Redesigning a minibinder for an Exiguobacterium general stress protein

The target is an Exiguobacterium general stress protein with an FMN-binding split barrel domain, and its sequence here may cover only one domain: MTRTEHLEATRILQHLFNASSFVGIDFGSGPNHHLLYFKRDGNESWLSIEGPWYVHSSGPSFNEDEQLHHLVGLRRERVRSVRLTEDNPNLELTFESGSVLFVNGYHEQYESWQAGDARPLGGEHFLLVAMPQGDLAVFAEDDV

The starting binder has 64 residues: MPERLRDLLAGSPLVEIDADGTKTYEVRDENATLTITPDGVATVTNKDDPDDSEVVSRNVRLFR

This is the structural model for those sequences.
């Protein structure tokens, strides 16, 4: 991914998530496949987690059951920043508490995550997909 | 619309990369394939009828 492409993708992700509150989860059928909902005045966004993820707080935790508990514990926290890693499109959401949700962005066959607008109030619709093999697909269409 | 393409990609494994860089996915829950060309054209095609196809986007931007 070029520096310009990385900056553009990072700006879109910041638009979707910065200063938004994490408000809900639809749980998937396994340890992954969770749909996270975020809300900010006039905007709703979502993050679909299709691959490995973890929450890093100020203390270490690697237990899977503890990880789901930590994810639920982020509910109502506001996102302070979003980072997209350069080599693979790994996603890091840093919450105002300092907790970090990390989503792995690489798989050889399957998408790893998707992010987009849930209920846009005008303007562009965004969709980002962490595609197989470390690619990132970016969509910005006016869908009428 | 992003919604249609999102649904087609979800859980749909990459099964082929052609010499020109076109990627083929096996669509989950449909008898179809999704192809995405290097220039960003995404097409869904019925596996049993190659003439039964639909362009679902012409502006897929792939950041590699």
């Amino acid at each position: 991914m070029t520096r310009t492409e990385h900056l553009e993708a990072t700006r879109i992700l910041q638009h979707l998530f910065n200063a938004s509150s994490f408000v809900g989860i639809d749980f998937g059928s396994g340890p992954n496949h969770h749909l996270l909902y975020f809300k900010r005045d006039g905007n709703e966004s979502w993050l679909s987690i299709e691959g490995p993820w973890y929450v890093h707080s100020s203390g270490p935790s690697f237990n899977e059951d503890e990880q789901l508990h930590h994810l639920v514990g982020l509910r109502r926290e506001r996102v302070r920043s979003v980072r997209l890693t350069e080599d693979n499109p790994n996603l890091e959401l840093t919450f105002e508490s300092g907790s970090v949700l990390f989503v792995n962005g690489y798989h050889e066959q399957y998408e790893s995550w998707q992010a987009g607008d849930a209920r846009p109030l005008g303007g562009e619709h965004f969709l980002l997909v962490a595609m197989p093999q470390g690619d990132l697909a970016v969509f910005a269409e006016d869908d009428v | 619309m992003p919604e249609r393409l999102r649904d087609l990609l979800a859980g749909s494994p990459l099964v082929e990369i052609d010499a020109d860089g076109t990627k083929t996915y096996e669509v989950r829950d449909e008898n179809a394939t999704l192809t995405i060309t290097p220039d960003g054209v995404a097409t869904v095609t019925n596996k049993d009828d190659p003439d039964d196809s639909e362009v679902v986007s012409r502006n897929v931007r792939l950041f590699r």

The site centers on target strands bearing the nonpolar residues W46, L127, V129, M131 and F139, flanked by loops and a helix. The binder's first helix lays P2, L5, R6 and L9 across this surface, while its P13 and L14 meet the target loop at Q109 and Y110. The binder's last strand, including R61 and F63, pairs with the target's backbone at L136 and V138. All structures and binding effects here are computed, and none is an experimental finding.

Each step modifies the best design so far, and its substitutions carry forward only where stated.

1. If the binder takes on P13Y, R61F and F63D, its engagement with the target will likely be severely impaired. Beforehand, binder R61 forms a salt bridge with target E8, and binder F63 nestles among target M1, E5, A9, L136 and V138. The variant cannot be placed reliably, so its contacts are unknown, but losing a charge pair and putting a carboxylate near target E5 are plausible costs.

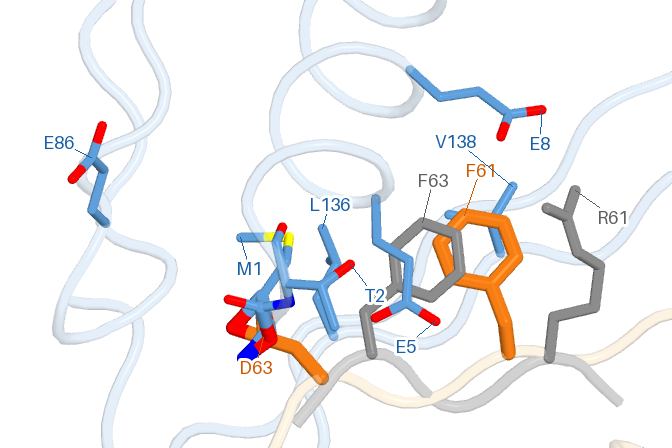
F63D and R61F, with old side chains in gray, new ones in orange, and target residues including E5, E8, L136 and V138 in blue. In every panel, a dashed line is a polar contact in that particular model; some don't hold up in repeat predictions, and the text doesn't count them.

2. Where A10S and Y25H are made, predicted affinity climbs. The serine hydroxyl adds a hydrogen bond to target E50 that alanine's side chain cannot make. The histidine keeps tyrosine's contact with target P132 but gives up target M131. The new bond may explain the gain, though neither substitution is tested alone. Both carry forward.

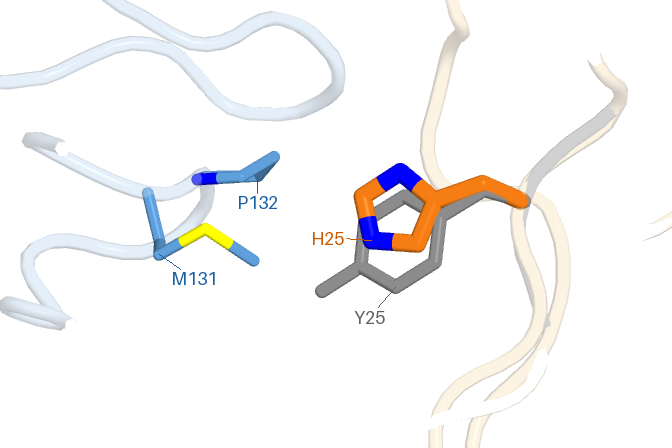
Y25H beside target M131 and P132.

3. As far as binding the target goes, S12N with V60A is predicted to be detrimental. Binder position 12 only grazes the target before and after, while the alanine sits against target F139, which valine merely brushes in the preceding model. These contacts do not explain the decline.

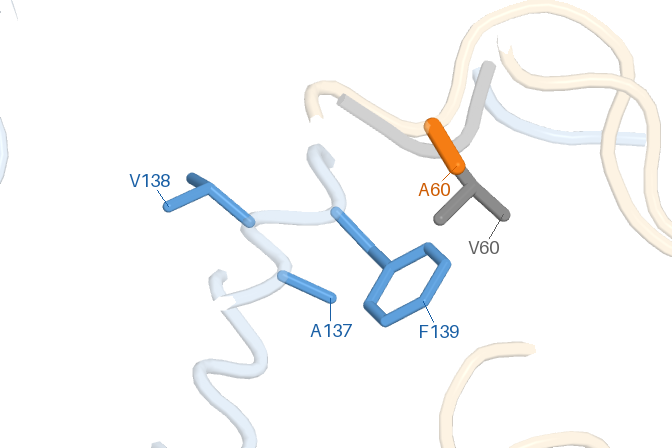
V60A with target A137, V138 and F139.

4. With L9F and K23R, the binder's engagement will likely be enhanced. The phenylalanine retains leucine's contacts with target V129 and M131 and also reaches target F139, suggesting that the larger ring covers this nonpolar patch better. The arginine preserves lysine's salt bridge to target D135. Both substitutions are kept.

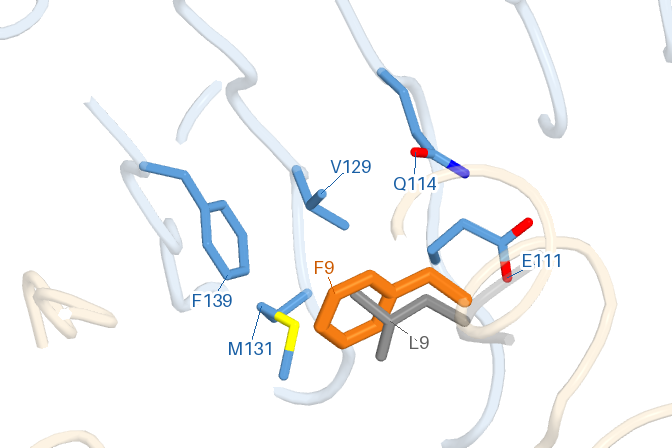
L9F among target residues including V129, M131 and F139.

5. When L14V, V60A and F63A are made, modelled affinity falls steeply. The smaller residues at binder positions 14 and 60 keep their packing partners, although the valine loses a hydrogen bond to target Q109. Binder A63 still pairs with the target's backbone but no longer packs against target A9, L136 or V138. The space left by the missing ring is a likely cause.

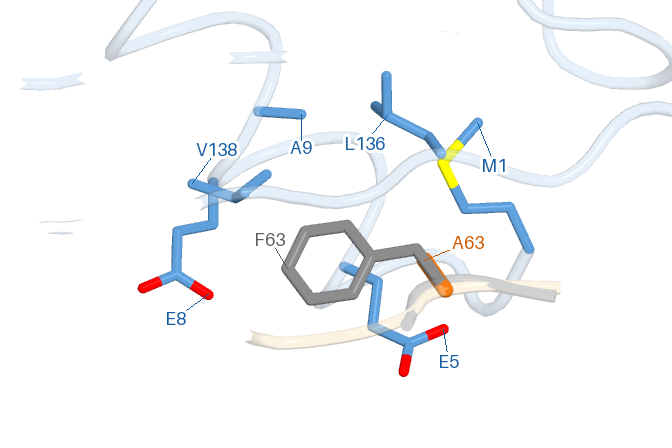
F63A with target M1, E5, A9, L136 and V138.

6. For binding, the combination of P13W, R61L and L62G is predicted to be highly detrimental. Binder position 61 loses its salt bridge to target E8 and its backbone bond to target V138, the glycine lets go of target A137, and the binder shifts. Glycine's flexibility may loosen the paired strand. The tryptophan, like the proline before it, rests on target Y110.

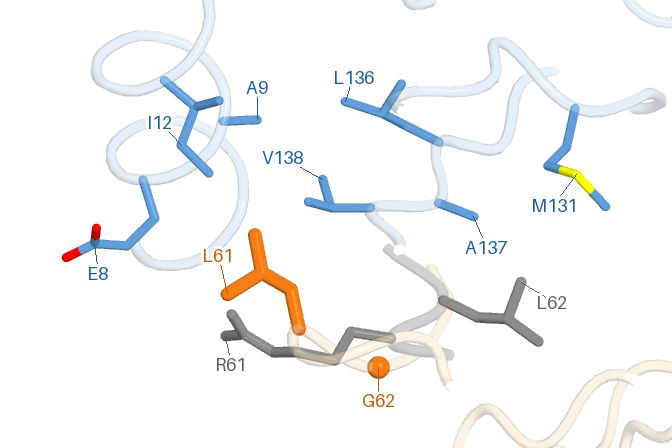
R61L and L62G near target E8, L136, A137 and V138.

7. If the binder takes on M1I and V60L, its engagement will likely be preserved. Its first residue stays at the fringe of the site. The leucine adds target A137 to valine's contact with target F139, but binder F9 loses touch with that same ring, so the changes may cancel. Neither is kept.

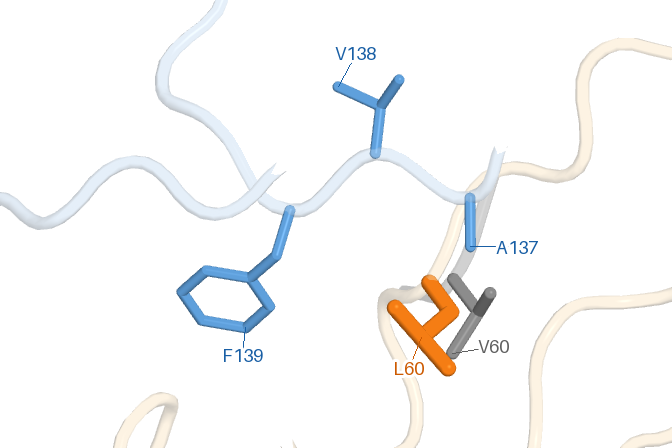
V60L alongside target A137, V138 and F139.

8. Where S10M and R61V are made, computed affinity drops. The methionine lies against target E50 without serine's hydrogen bond. The valine holds the backbone bond to target V138 but has no charge to offer target E8. Two target carboxylates thus lose polar partners, and either loss could matter.

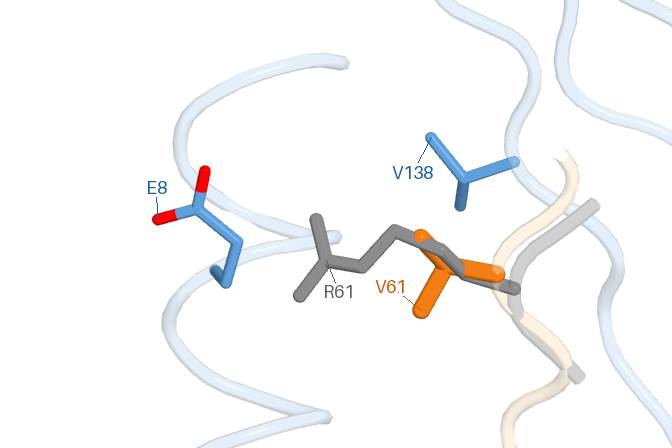
R61V with target E8 and V138.

9. As far as binding goes, H25F, R61K and L62V together are expected to be beneficial. The phenylalanine takes over histidine's contact with target P132, and the lysine maintains both the salt bridge and the strand pairing. Binder position 62 trades target A137 for target M131. A less polar ring against proline and a strand-favoring valine may both help. All three carry forward.

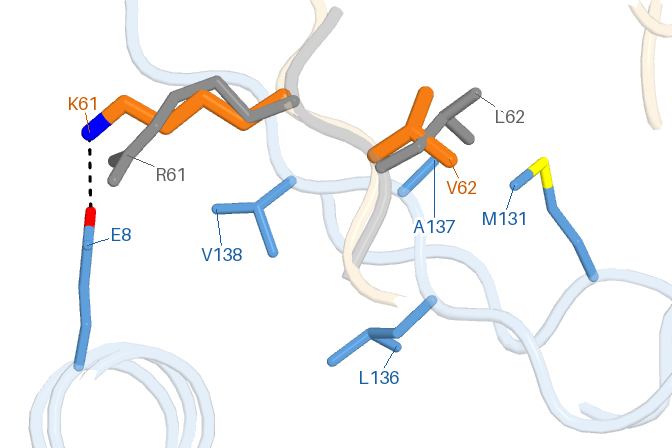
R61K and L62V near target E8, M131, A137 and V138.

10. Given L5R, P13L and F63L, the binder will likely engage the target less well. The arginine stays on target F139 and adds a hydrogen bond to the backbone of target E141, while binder position 13 keeps its partners. Binder L63 falls short of target A9, which phenylalanine reaches. Incomplete filling there, or a charge on the nonpolar patch, could outweigh the new bond.

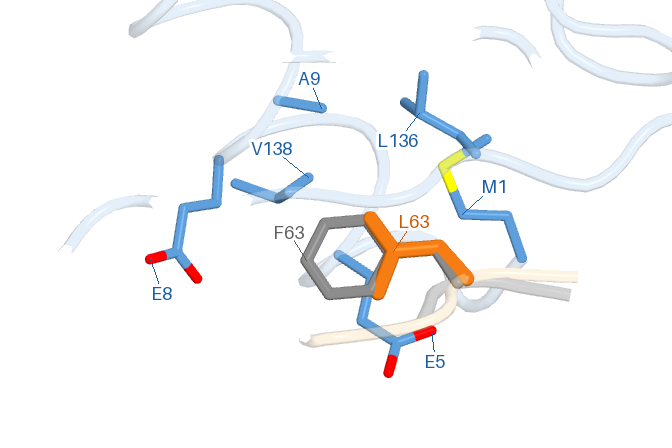
F63L among target M1, E5, A9, L136 and V138.

11. With R6Q, P13N and L14H in place, predicted affinity plunges. Binder R6 lies across target W46 and L127, whereas glutamine keeps only the tryptophan contact. Binder positions 13 and 14 largely withdraw from target Q109 and Y110, losing a backbone hydrogen bond. The damage probably spans both helix and loop.

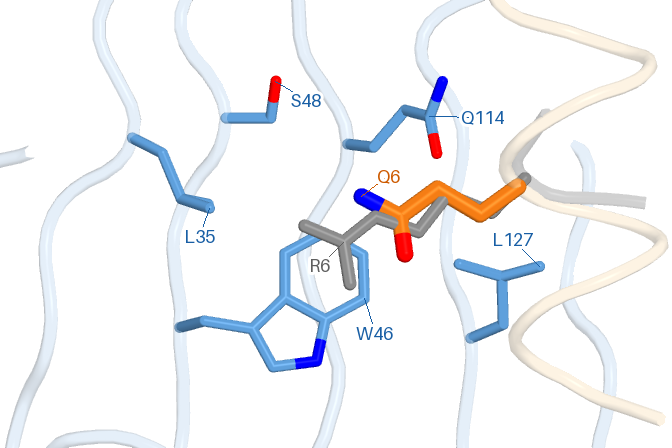
R6Q with target residues including W46, Q114 and L127.

12. In binding terms, R6Q with S12V and F25Y is predicted to be detrimental. This time the glutamine reaches both target W46 and L127, though its backbone bond to target Q114 is again missing. The valine and tyrosine each gain contact with target M131, but binder P13 leaves target Y110 and binder L14 loses its backbone pairing with target Q109. The added packing apparently cannot offset these losses.

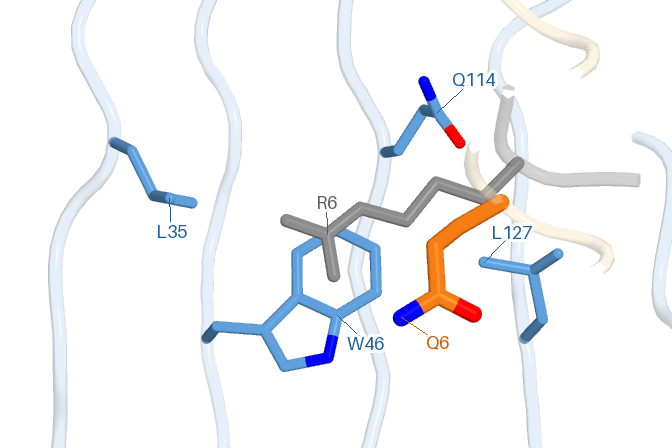
R6Q beside target L35, W46, Q114 and L127.

13. If the binder takes on F25L and R64Y, its engagement will likely stay about the same. The leucine gives up target P132, while binder I36 picks up target M131, perhaps in compensation. Binder position 64 bonds to target M1 through its backbone, which tyrosine does just as arginine did. The pair is not kept.

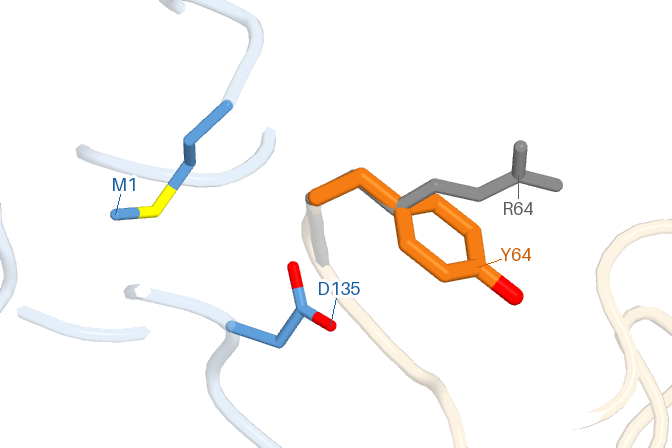
R64Y with target M1 and D135.

14. Where P2N and F9L are made, modelled affinity declines. Binder position 2 moves from target F139 to target L127, and the leucine keeps target V129 but loses target M131. This agrees with step 4 in suggesting a preference for the larger ring, although removing proline from the start of the helix may also contribute.

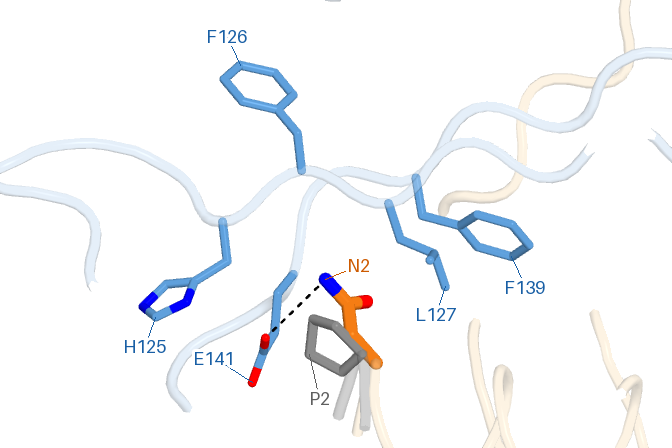
P2N near target H125, L127, F139 and E141.

15. As far as binding the target goes, S57A with N59G is predicted to be beneficial. Both original residues lie against target F139. The alanine stays there without a hydroxyl, and the glycine barely reaches it. Clearing polar groups from around this ring may help the binder settle, and binder P2, L5 and L14 gain contacts with target E141, L127 and Q133, respectively. Both substitutions are kept.

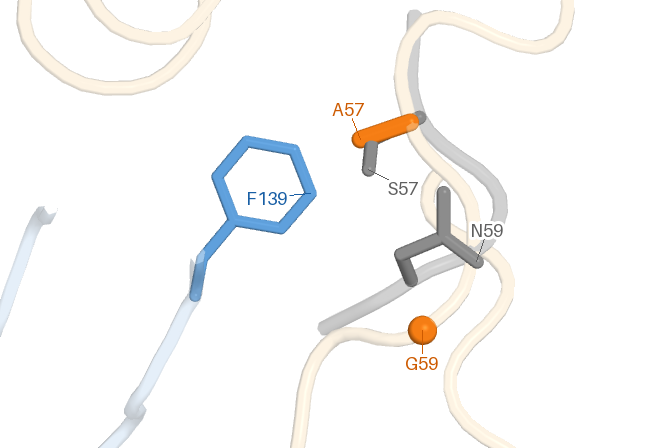
N59G and S57A beside target F139.

16. Should the binder take on L5W and G11H, its engagement will likely be greatly impaired. The tryptophan keeps leucine's contacts with target L127 and F139 and adds target E141, while the histidine gains a hydrogen bond to target H33. However, binder P2 loses target F139 and E141, and binder R6 loses target L127. The added bulk may disturb how the helix sits.

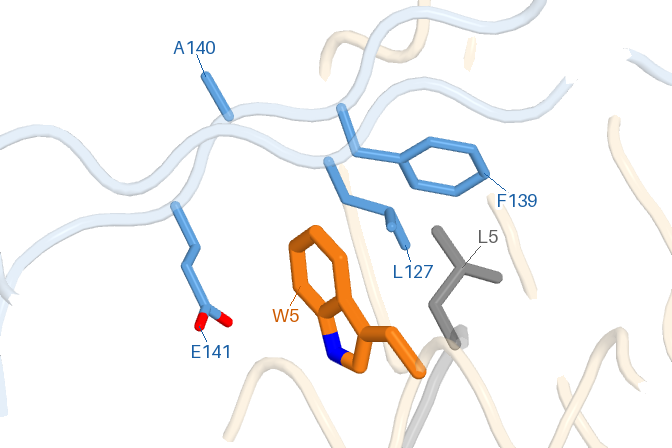
L5W with target L127, F139, A140 and E141.

17. When M1Y and F25D are made in the binder, expected affinity falls sharply. Unlike the peripheral methionine, the tyrosine packs broadly, including on target L127 and F139, and hydrogen bonds to target W46. The aspartate loses phenylalanine's contact with target P132. A negative charge near target M131 and D135 may be costly, as may the contacts that binder P2 and R6 lose.

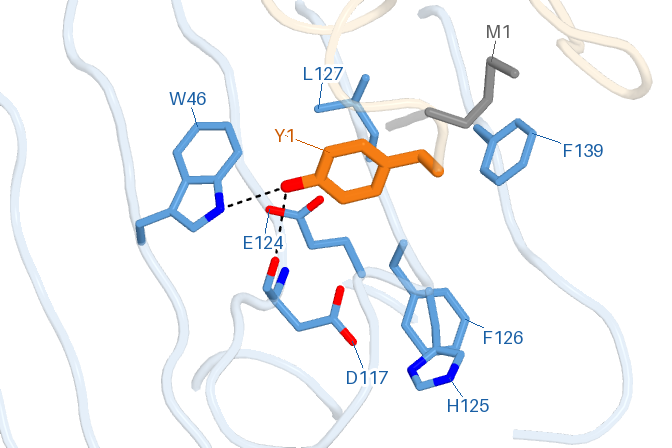
M1Y, with the old binder laid onto the new pose, near target W46, D117, E124, L127 and F139.

The best design overall comes from step 15 and is predicted to bind far better than the start, with a confidently modelled interface. It carries L9F, A10S, K23R, Y25F, S57A, N59G, R61K and L62V: MPERLRDLFSGSPLVEIDADGTRTFEVRDENATLTITPDGVATVTNKDDPDDSEVVARGVKVFR

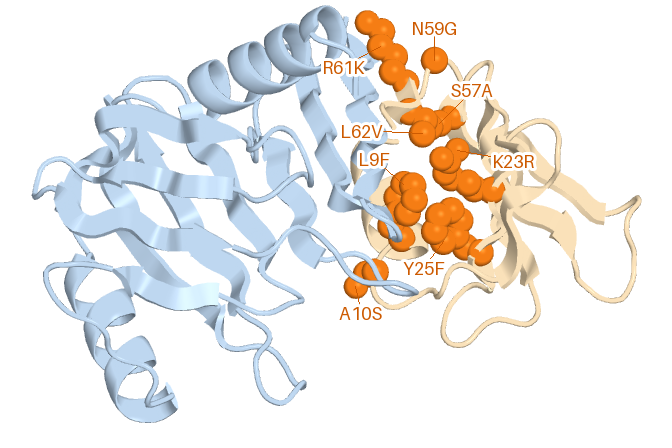
The final complex, with the target in pale blue, the binder in pale orange, and side chains that differ from the start as orange spheres.

Because the substitutions come in groups, the preferences at single positions are inferences. Along the binder's last strand, the predictions favor intact backbone pairing, a positive residue at 61 facing target E8, valine at 62, and phenylalanine at 63 between the target's helix and strand. On the binder's helix, they favor P2, L5, R6 and F9 covering the nonpolar sheet, with small residues at binder positions 57 and 59 beside target F139. They also favor keeping binder P13 and L14 against the target loop, a hydrogen bond donor at 10, a positive residue at 23 for target D135, and an uncharged side chain at 25 near target P132.

The predictions weigh against designs that shrink binder F63, remove the charge at 61, put glycine at 62 or aspartate at 25, disturb the loop at 12 to 14, or add bulk at 5 and 11. Extra contacts appear to offer little when they displace the ones already holding the binder in position.